The target is an RCK C-terminal domain-containing protein from Chryseobacterium.

Target sequence, whose residues are named without a prefix: MSVDDMNVLLFKKIRSKSIKSIVTKKSIDYTNHGAIYVVYGRDSLPIHTEWDEKIKVGDSILKPKDSLKIMIKSNSGVSVLDYEQNKEEILTTNF

Starting antibody Fv, numbered sequentially along its heavy (H:) and light (L:) chains: VH: EVQLVESGGGLVQPGGSLRLSCAASGFTFTDSWMHWVRQAPGKGLEWVGLIDPEDGETIYDPKFQDRATISADNSKNTAYLQMNSLRAEDTAVYYCARDSFYEPPYWGQGTLVTVSS VL: DIQMTQSPSSLSASVGDRVTITCRASRDIGFGLNWYQQKPGKAPKVLIYYAEFLAEGVPSRFSGSGSGTDYTLTISSLQPEDFATYYCLQKDRKSFTFGQGTKVEIK

The predicted pose of the binder on its target:
């Protein structure tokens, strides 16, 4: 199974979620290569390992349905994390 | 409550200057960027430029760079737009807008400048 | 020096129609695009941040998509209050450029 095949399944799962919430916990699944999940309410979202330091408990998390981008609002700023390109974009303006 | 009040509009002769004020209240002035945007009657929006009041940095659309000056007086929580060498096509409603990281852009009501002999 | 090409310049549609408005940037602007709505006599109002993020209080019939150079605003079921002019705004690399606008008229 290729990395592209695994991404298709993961991205389908991510697209299906609509999120406007607060991150309440981060959890690690040691039985699945240390996969990292952000928890919000009774639901969770897997994140790229390199995003662990970019999302903190207490941050606001926003993800439109069918999107592969999440917006993180914290005390220090606002950023967008893109699952497809595995990139962060730090936002400097709402204008 | 956030308020932005533009003033200084009115009738100006060709070749003259405009000097507009944007008086701000209800937020920490130096924590926001202040934009100037104009709109000619029946036409689209046109970005003029911005100022960061904290350090005085300005950025302009190249179309206006040679004749526009944006400034701020932090003691008065006020941003200014000066434009020189006015022509008829500079007739527009001029808006200021507050830009902060955590809230939607807030726009003033605009002030009309008419350039006519 | 980014040029924004917004299309169409105007359109007429009936209540309930799906409406699509596009903006094309002259170069890659990443996610750096907002959508604004302006009603006559009013200041513009932001609808969509950074291509895809619906602003608070904006009805869910509005959605945005795109990246790179091609961006789309969609109204899934046009309502009478959606009569307005819509603008995209690019905001990449400390540069700000509006599209020329799309006037949406209700048939």
């Amino acid at each position: 199974m290729s990395v592209d095949d695994m991404n298709v399944l993961l991205f389908k799962k991510i697209r299906s979620k609509s999120i406007k919430s607060i991150v309440t916990k981060k959890s690690i699944d040691y039985t699945n290569h240390g996969a990292i999940y952000v928890v919000y309410g009774r639901d969770s979202l897997p994140i790229h390992t390199e995003w662990d330091e970019k999302i903190k408990v207490g941050d606001s998390i926003l993800k439109p349905k069918d999107s592969l981008k999440i917006m993180i609002k914290s005390n220090s700023g606002v950023s967008v994390l893109d699952y497809e390109q595995n990139k962060e974009e730090i936002l400097t303006t709402n204008f | 409550e956030v308020q932005l009040v533009e003033s200084g509009g009115g009738l100006v002769q060709p070749g003259g200057s405009l000097r507009l004020s944007c008086a701000a209240s209800g937020f920490t002035f130096t924590d926001s960027w202040m934009h100037w945007v104009r709109q000619a009657p029946g036409k689209g929006l046109e970005w003029v430029g911005l100022i960061d009041p904290e350090d005085g940095e300005t950025i302009y659309d190249p179309k206006f760079q040679d004749r526009a000056t944006i400034s701020a007086d932090n003691s008065k929580n006020t941003a200014y737009l000066q434009m020189n060498s006015l022509r008829a096509e500079d007739t527009a409603v001029y808006y200021c807008a507050r830009d902060s990281f955590y809230e939607p852009p807030y726009w003033g009501q605009g002030t009309l400048v008419t350039v006519s002999s | 020096d980014i040029q924004m090409t917004q299309s169409p310049s105007s359109l007429s549609a009936s209540v309930g129609d799906r409406v699509t408005i596009t903006c094309r940037a002259s170069r890659d602007i990443g996610f750096g695009l907002n959508w604004y709505q302006q009603k006559p006599g009013k200041a513009p109002k932001v609808l969509i941040y950074y291509a895809e993020f619906l602003a608070e209080g904006v009805p869910s019939r509005f959605s945005g998509s795109g990246s790179g150079t091609d961006y789309t605003l969609t109204i899934s079921s046009l309502q009478p209050e959606d009569f307005a002019t819509y603008y995209c705004l690019q905001k990449d690399r400390k540069s700000f450029t509006f599209g020329q606008g799309t006037k949406v008229e209700i048939k």

Every structure and binding effect described here is computed rather than measured.

The first design makes the edit H:E103N in CDR-H3, and computed binding goes down relative to the starting antibody, which serves as the baseline. H:E103 hydrogen-bonds to the target's N94 through its backbone, and asparagine has the same backbone atoms, yet the variant has no reliable bound structure. The charge or length of the glutamate may matter indirectly, but the contacts do not explain the loss.

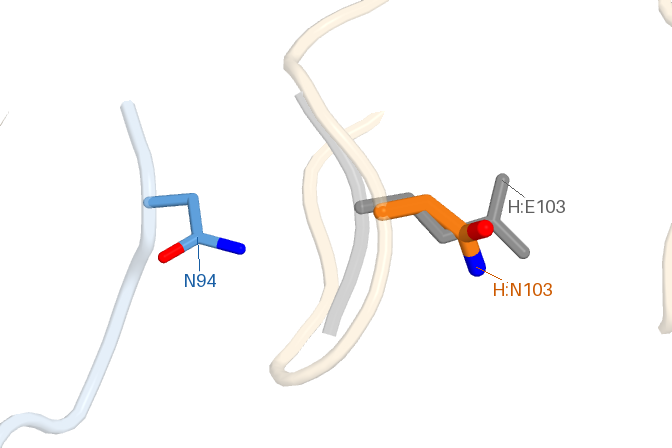
H:E103N beside target N94, with the old side chain gray, the new one orange and the target blue, as in all the close-ups. Here and below, any dashes link polar atoms that lie close in one sampled model; some don't hold up in repeat predictions, and the text doesn't count them.

The framework edit L:Y49I leaves computed binding about the same. Tyrosine lies against the target's N94, whereas the shorter, branched isoleucine meets M71. One packing contact is exchanged for another, apparently of similar worth, and the baseline keeps its tyrosine.

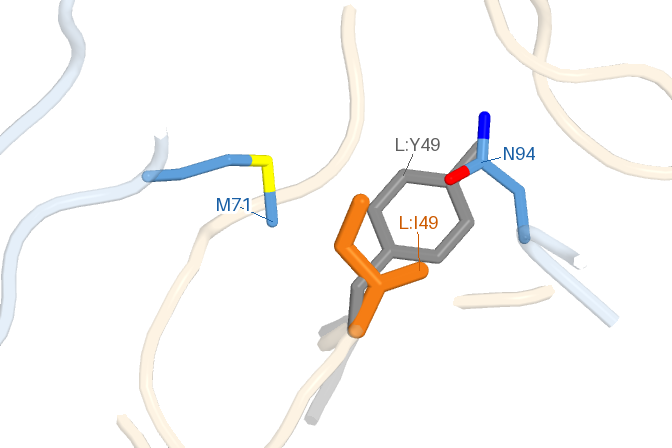
L:Y49I with target residues M71 and N94.

With L:F31N in CDR-L1, the modelled interaction gets weaker. The phenylalanine rests against K69, V80, D82 and E89 of the target. Although most of these residues are charged, their carbon stems can join the valine in offering a surface to an aromatic ring. A small polar amide probably covers that surface poorly, and the variant cannot be placed on the target with confidence.

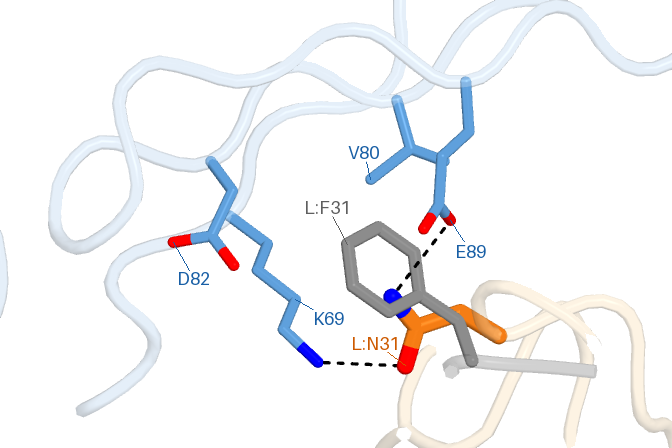
L:F31N with target residues K69, V80, D82 and E89.

Combining H:T30S, H:P105G and L:E52Y brings a predicted loss. H:T30 in CDR-H1 has no lasting contact with the target, but H:P105 in CDR-H3 packs against N94 and F95. L:E52 in CDR-L2 hydrogen-bonds to S67 and lies against K69, forming a salt bridge with it. Glycine removes the proline ring and may loosen the loop, while tyrosine gives up the charge that pairs with lysine. No dependable complex emerges, and the loss cannot be assigned to any one edit.

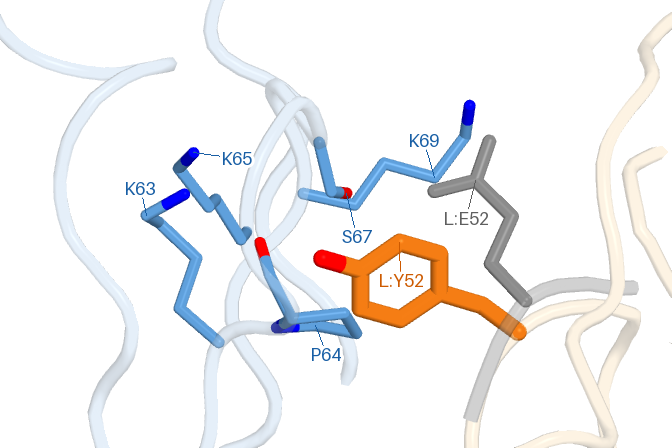
L:E52Y laid onto the baseline pose, near target K63, P64, K65, S67 and K69.

A design carrying H:H35M, H:D99H and L:E52K is predicted to weaken binding. In the baseline, H:H35 of CDR-H1 touches F95, the last residue of the target chain. H:D99 of CDR-H3 hydrogen-bonds to T93 and to the backbone of N94 and F95. Both heavy-chain edits thus alter the pocket around the target's tail, while L:E52K puts a positive charge where a negative one paired with K69. Any of these could be responsible, and the variant's binding geometry is too uncertain to say more.

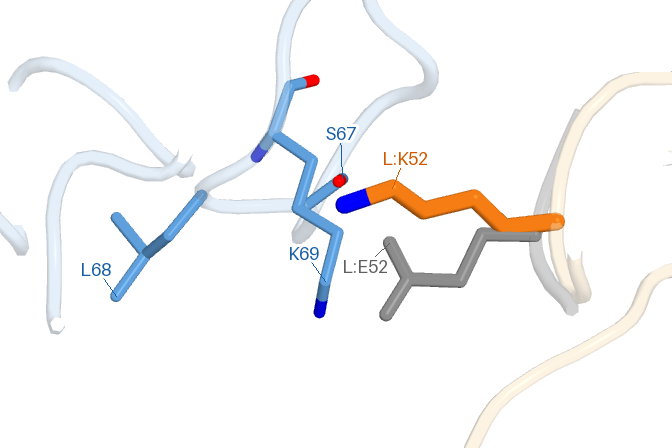
L:E52K superimposed on the baseline pose, with target S67, L68 and K69.

When H:E103Y, L:Y50F and L:F53W are made together, computed binding goes down. L:Y50 in CDR-L2 leans on the target's L91 and hydrogen-bonds to the backbone of T93, a bond that a phenylalanine side chain cannot make. L:F53, in the same loop, fits a largely hydrophobic target patch of L62, P64, K69, I70, M71 and V80, where tryptophan may be too bulky. H:E103Y adds a ring at a position whose backbone bonds to N94. With no trustworthy structure for the variant and no edit tested alone, these remain possibilities.

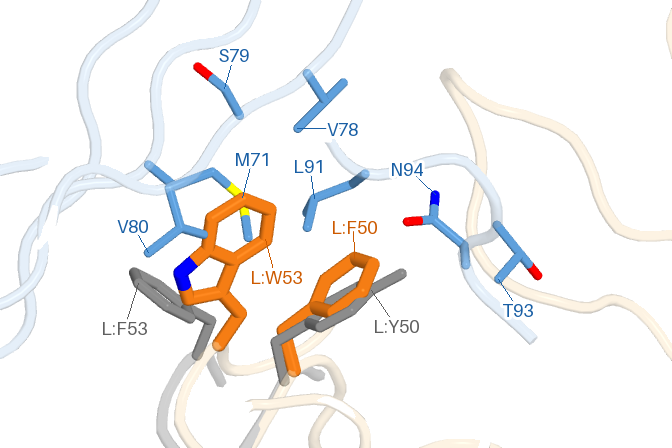
L:F53W and L:Y50F laid onto the baseline pose, with target M71, V78, S79, V80, L91, T93 and N94.

The single edit H:D99I makes the modelled interaction weaker. Aspartate both packs against T93 and F95 and forms hydrogen bonds along the tail from T93 to F95. Isoleucine could supply packing, but its side chain has no polar atoms, and the variant finds no well-defined position on the target. The likely lesson is that this part of the pocket needs a hydrogen-bonding partner, even beside a hydrophobic ring.

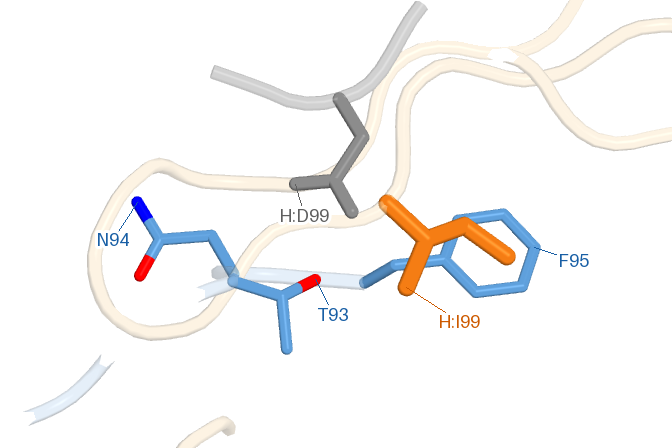
H:D99I placed on the baseline pose, next to target T93, N94 and F95.

In CDR-H3, H:Y102R gives a predicted gain. Tyrosine hydrogen-bonds to the backbone of N75 and G77 and touches V78; arginine instead bonds to the backbone of S74. Its long, flexible side chain ends in a group well suited to donating hydrogen bonds to carbonyls, which may suit this target loop. The contacts alone do not account for the gain, however, especially as the neighboring H:F101 also loses its contact with T92. This design becomes the baseline.

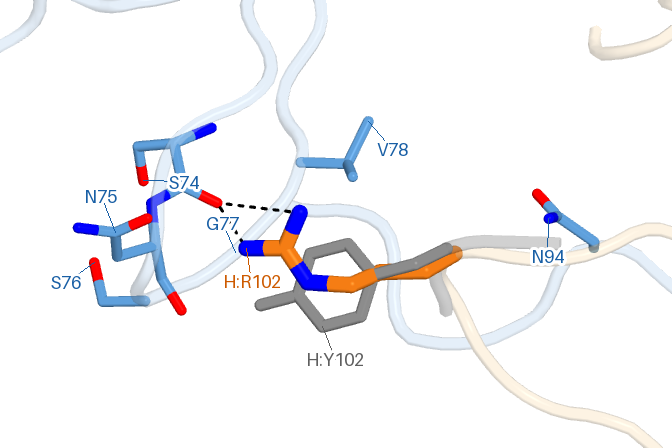
H:Y102R with target S74, N75, S76, G77, V78 and N94.

On this baseline, H:S100L in CDR-H3 is predicted to weaken binding. The serine's backbone hydrogen-bonds to N94, whereas leucine keeps no consistent contact with the target. The effect spreads: H:V37 no longer touches F95, H:D99 loses its bond to the F95 backbone, and H:F101 loses its backbone bond to N94. In this setting, the larger side chain seems to shift the loop's hold on the tail without offering anything in return.

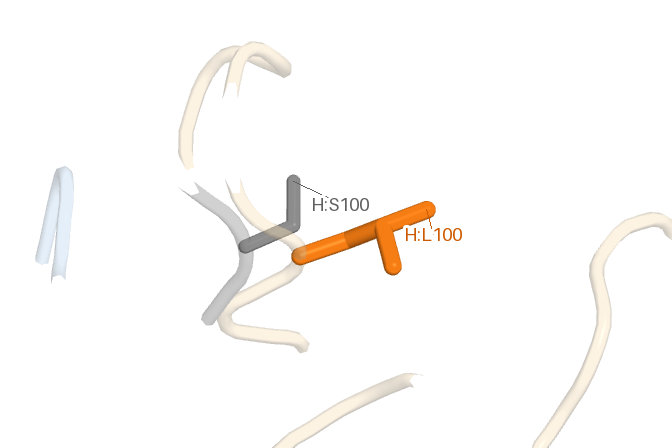
H:S100L, with no target residue near enough to be drawn.

Computed binding also goes down with H:S100D. Here the bound arrangement is uncertain, so the fate of the serine's backbone bond to N94 cannot be followed. Since a hydrophobic and an acidic replacement both fall short, the loop as it sits in this baseline may prefer a small neutral residue.

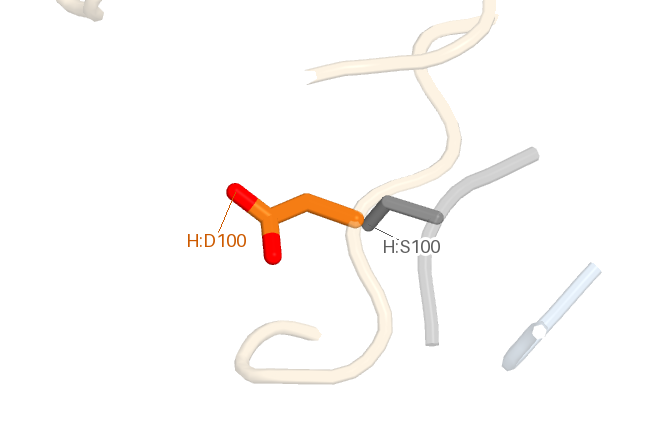
H:S100D, with no target residue within drawing range.

Made alone, L:E52Y produces a large predicted loss. The glutamate in the baseline hydrogen-bonds to S67 and forms a salt bridge with K69. A neutral ring cannot replace that charge pairing, and no convincing complex is found. While its neighbors stay as they are, L:E52 appears to be an important anchor for CDR-L2.

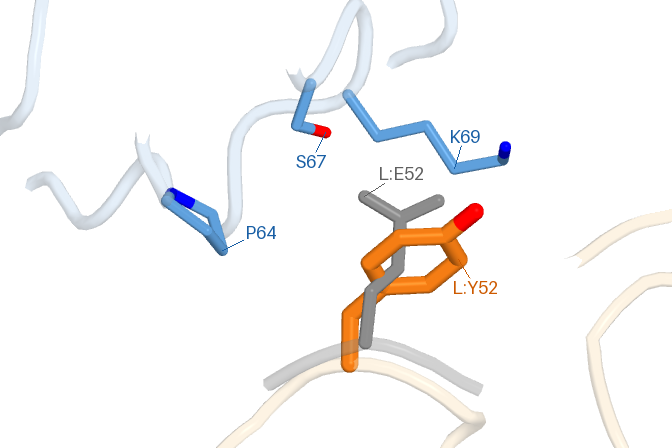
L:E52Y overlaid on the baseline pose, with target P64, S67 and K69.

With L:F96Y in CDR-L3, the modelled interaction gets much weaker. L:F96 lines the pocket for the target's tail, against T93 and F95, and the edit adds only a hydroxyl. A buried hydroxyl needs both room and a hydrogen-bonding partner, and it may lack either here, though the variant gives no reliable structure in which to check.

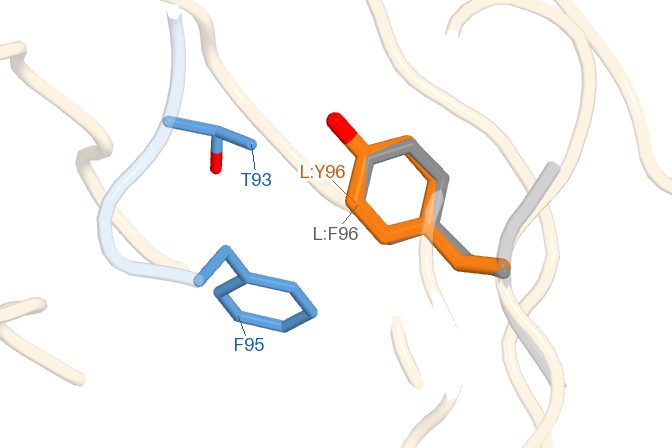
L:F96Y laid onto the baseline pose, beside target T93 and F95.

The next design joins H:F101R, L:E52Y and L:F53L, and computed binding goes up. H:R101 keeps the backbone bond to N94 but lies against T92, where the phenylalanine touched G77 and V78. L:Y52 gives up the polar contacts with S67 and K69 and settles on the target's L62 and P64, formerly covered by L:F53. The smaller L:L53 retains M71 and reaches K73 and V78. Elsewhere, L:F31 gains L62 and P64, and H:W47 meets F95. Lost are the contact of H:W33 with T93, the bond from H:R102 to S74, and a salt bridge between L:E56 and K20.

Thus L:E52Y, a large predicted loss alone, is accommodated in company. One plausible reading is that shrinking L:F53 frees hydrophobic surface for the rings of L:Y52 and L:F31, although no single edit can be credited. All three are carried into the new baseline.

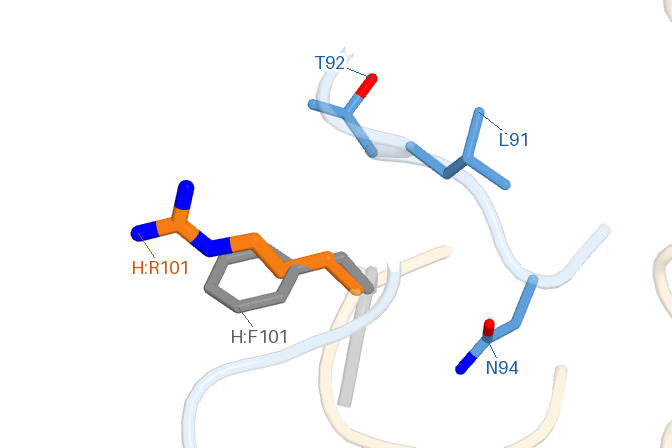
H:F101R, with the earlier binder laid onto the new pose, near target L91, T92 and N94.

Repeated on this background, H:S100L is predicted to strengthen binding. The serine now only grazes T92 and N94, and leucine just brushes N94, so direct packing is an unlikely cause. H:R102 gains a hydrogen bond to the backbone of S76, while the bond from H:D99 to the F95 backbone and the backbone bond from H:R101 to N94 disappear. The edit may fare differently this time because serine no longer has its own bond to N94 to lose, and because the adjusted loop finds a new one at S76. The leucine joins the baseline.

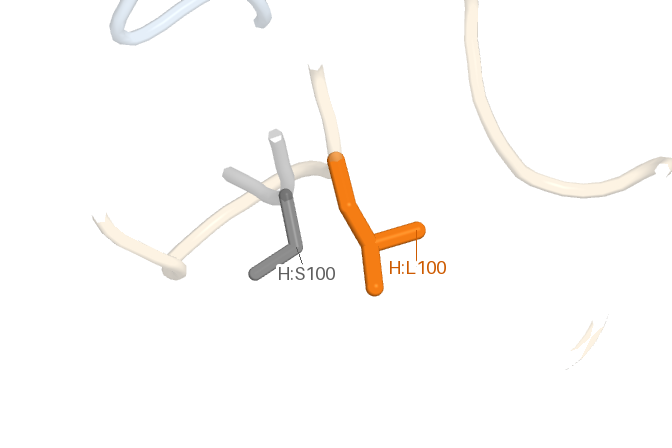
H:S100L in close-up, with no target residue close enough to appear.

Trimming CDR-L2 with L:L53A sends computed binding far down. Leucine nestles against the target's M71 and V78, while alanine makes no stable contact. A methyl group is probably too short to reach these hydrophobic strand residues, so the leucine stays.

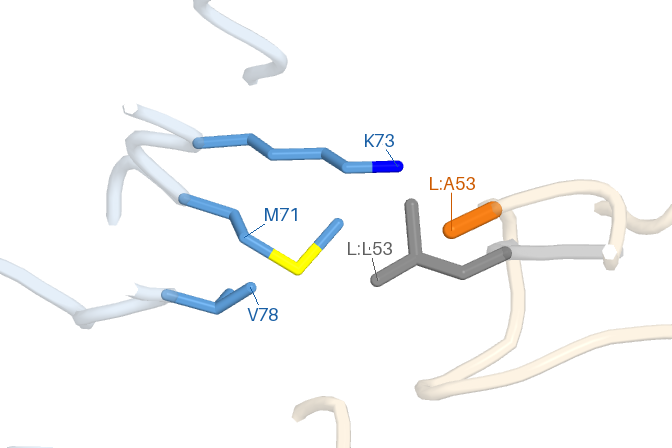
L:L53A with target residues M71, K73 and V78.

Together, H:D99Y, H:P105L and L:Y49V give a large predicted loss. All three positions hold the target's tail: H:D99 hydrogen-bonds to T93 and the N94 backbone, H:P105 sits against N94 and F95, and L:Y49 touches N94. Tyrosine and leucine may crowd the pocket, while valine shortens one of its walls. The variant has no credible bound geometry, and the separate effects cannot be untangled.

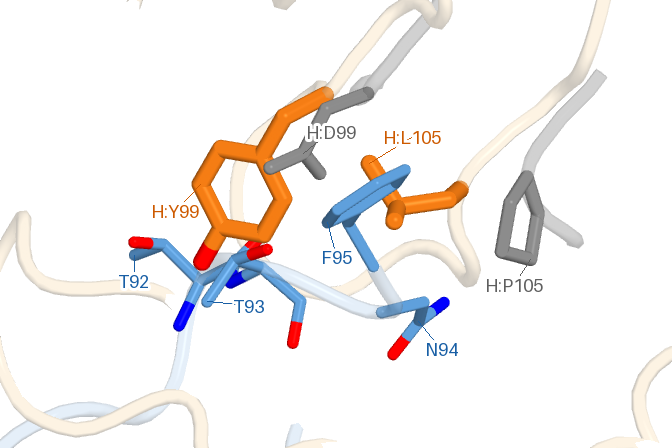
H:D99Y and H:P105L laid onto the baseline pose, with target T92, T93, N94 and F95.

The best design overall carries H:S100L, H:F101R, H:Y102R, L:E52Y and L:F53L. Its computed binding is far stronger than that of the starting antibody, and its interface is predicted with moderate confidence.

Final sequence: VH: EVQLVESGGGLVQPGGSLRLSCAASGFTFTDSWMHWVRQAPGKGLEWVGLIDPEDGETIYDPKFQDRATISADNSKNTAYLQMNSLRAEDTAVYYCARDLRREPPYWGQGTLVTVSS VL: DIQMTQSPSSLSASVGDRVTITCRASRDIGFGLNWYQQKPGKAPKVLIYYAYLLAEGVPSRFSGSGSGTDYTLTISSLQPEDFATYYCLQKDRKSFTFGQGTKVEIK

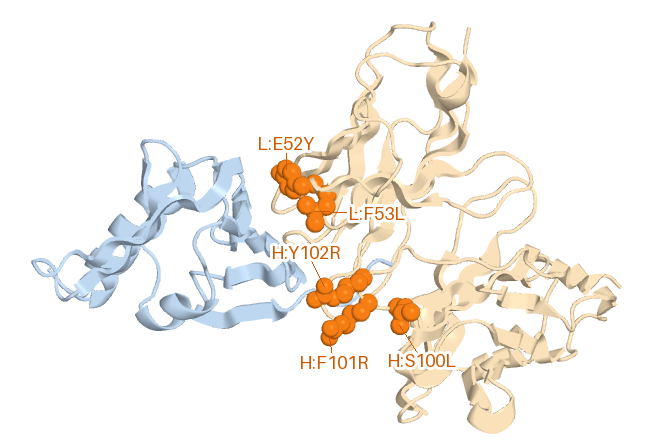
The whole final complex, with the target pale blue, the binder pale orange and the side chains that differ from the start as orange spheres.

The predictions favor a binder that encloses the target's tail, T93 to F95, in a pocket that is both snug and able to hydrogen-bond. H:H35, H:W47, H:A97, H:P105, H:W107, L:L89 and L:F96 surround F95, while H:D99, L:N34, L:Y50, L:K91 and the backbone of H:E103 supply the polar contacts. Many of these are never varied alone, but single edits support keeping aspartate at H:99, glutamate at H:103 and phenylalanine at L:96.

They also favor hydrophobic cover for the target's L62, P64, M71, V78 and V80: an aromatic ring at L:31, and tyrosine at L:52 with leucine at L:53, a pair whose gain is seen only together with arginine at H:101. Without those partners, L:52 does better as a glutamate paired with K69. In CDR-H3, arginine at H:102 suits the target backbone around S74 to S76, and leucine at H:100 is favored only once the edits at H:101, L:52 and L:53 are present. The changes to avoid, by these predictions, are removing hydrogen-bonding groups from the tail pocket, adding bulk or a hydroxyl beside F95, and putting a small polar residue at L:31 or a very short one at L:53.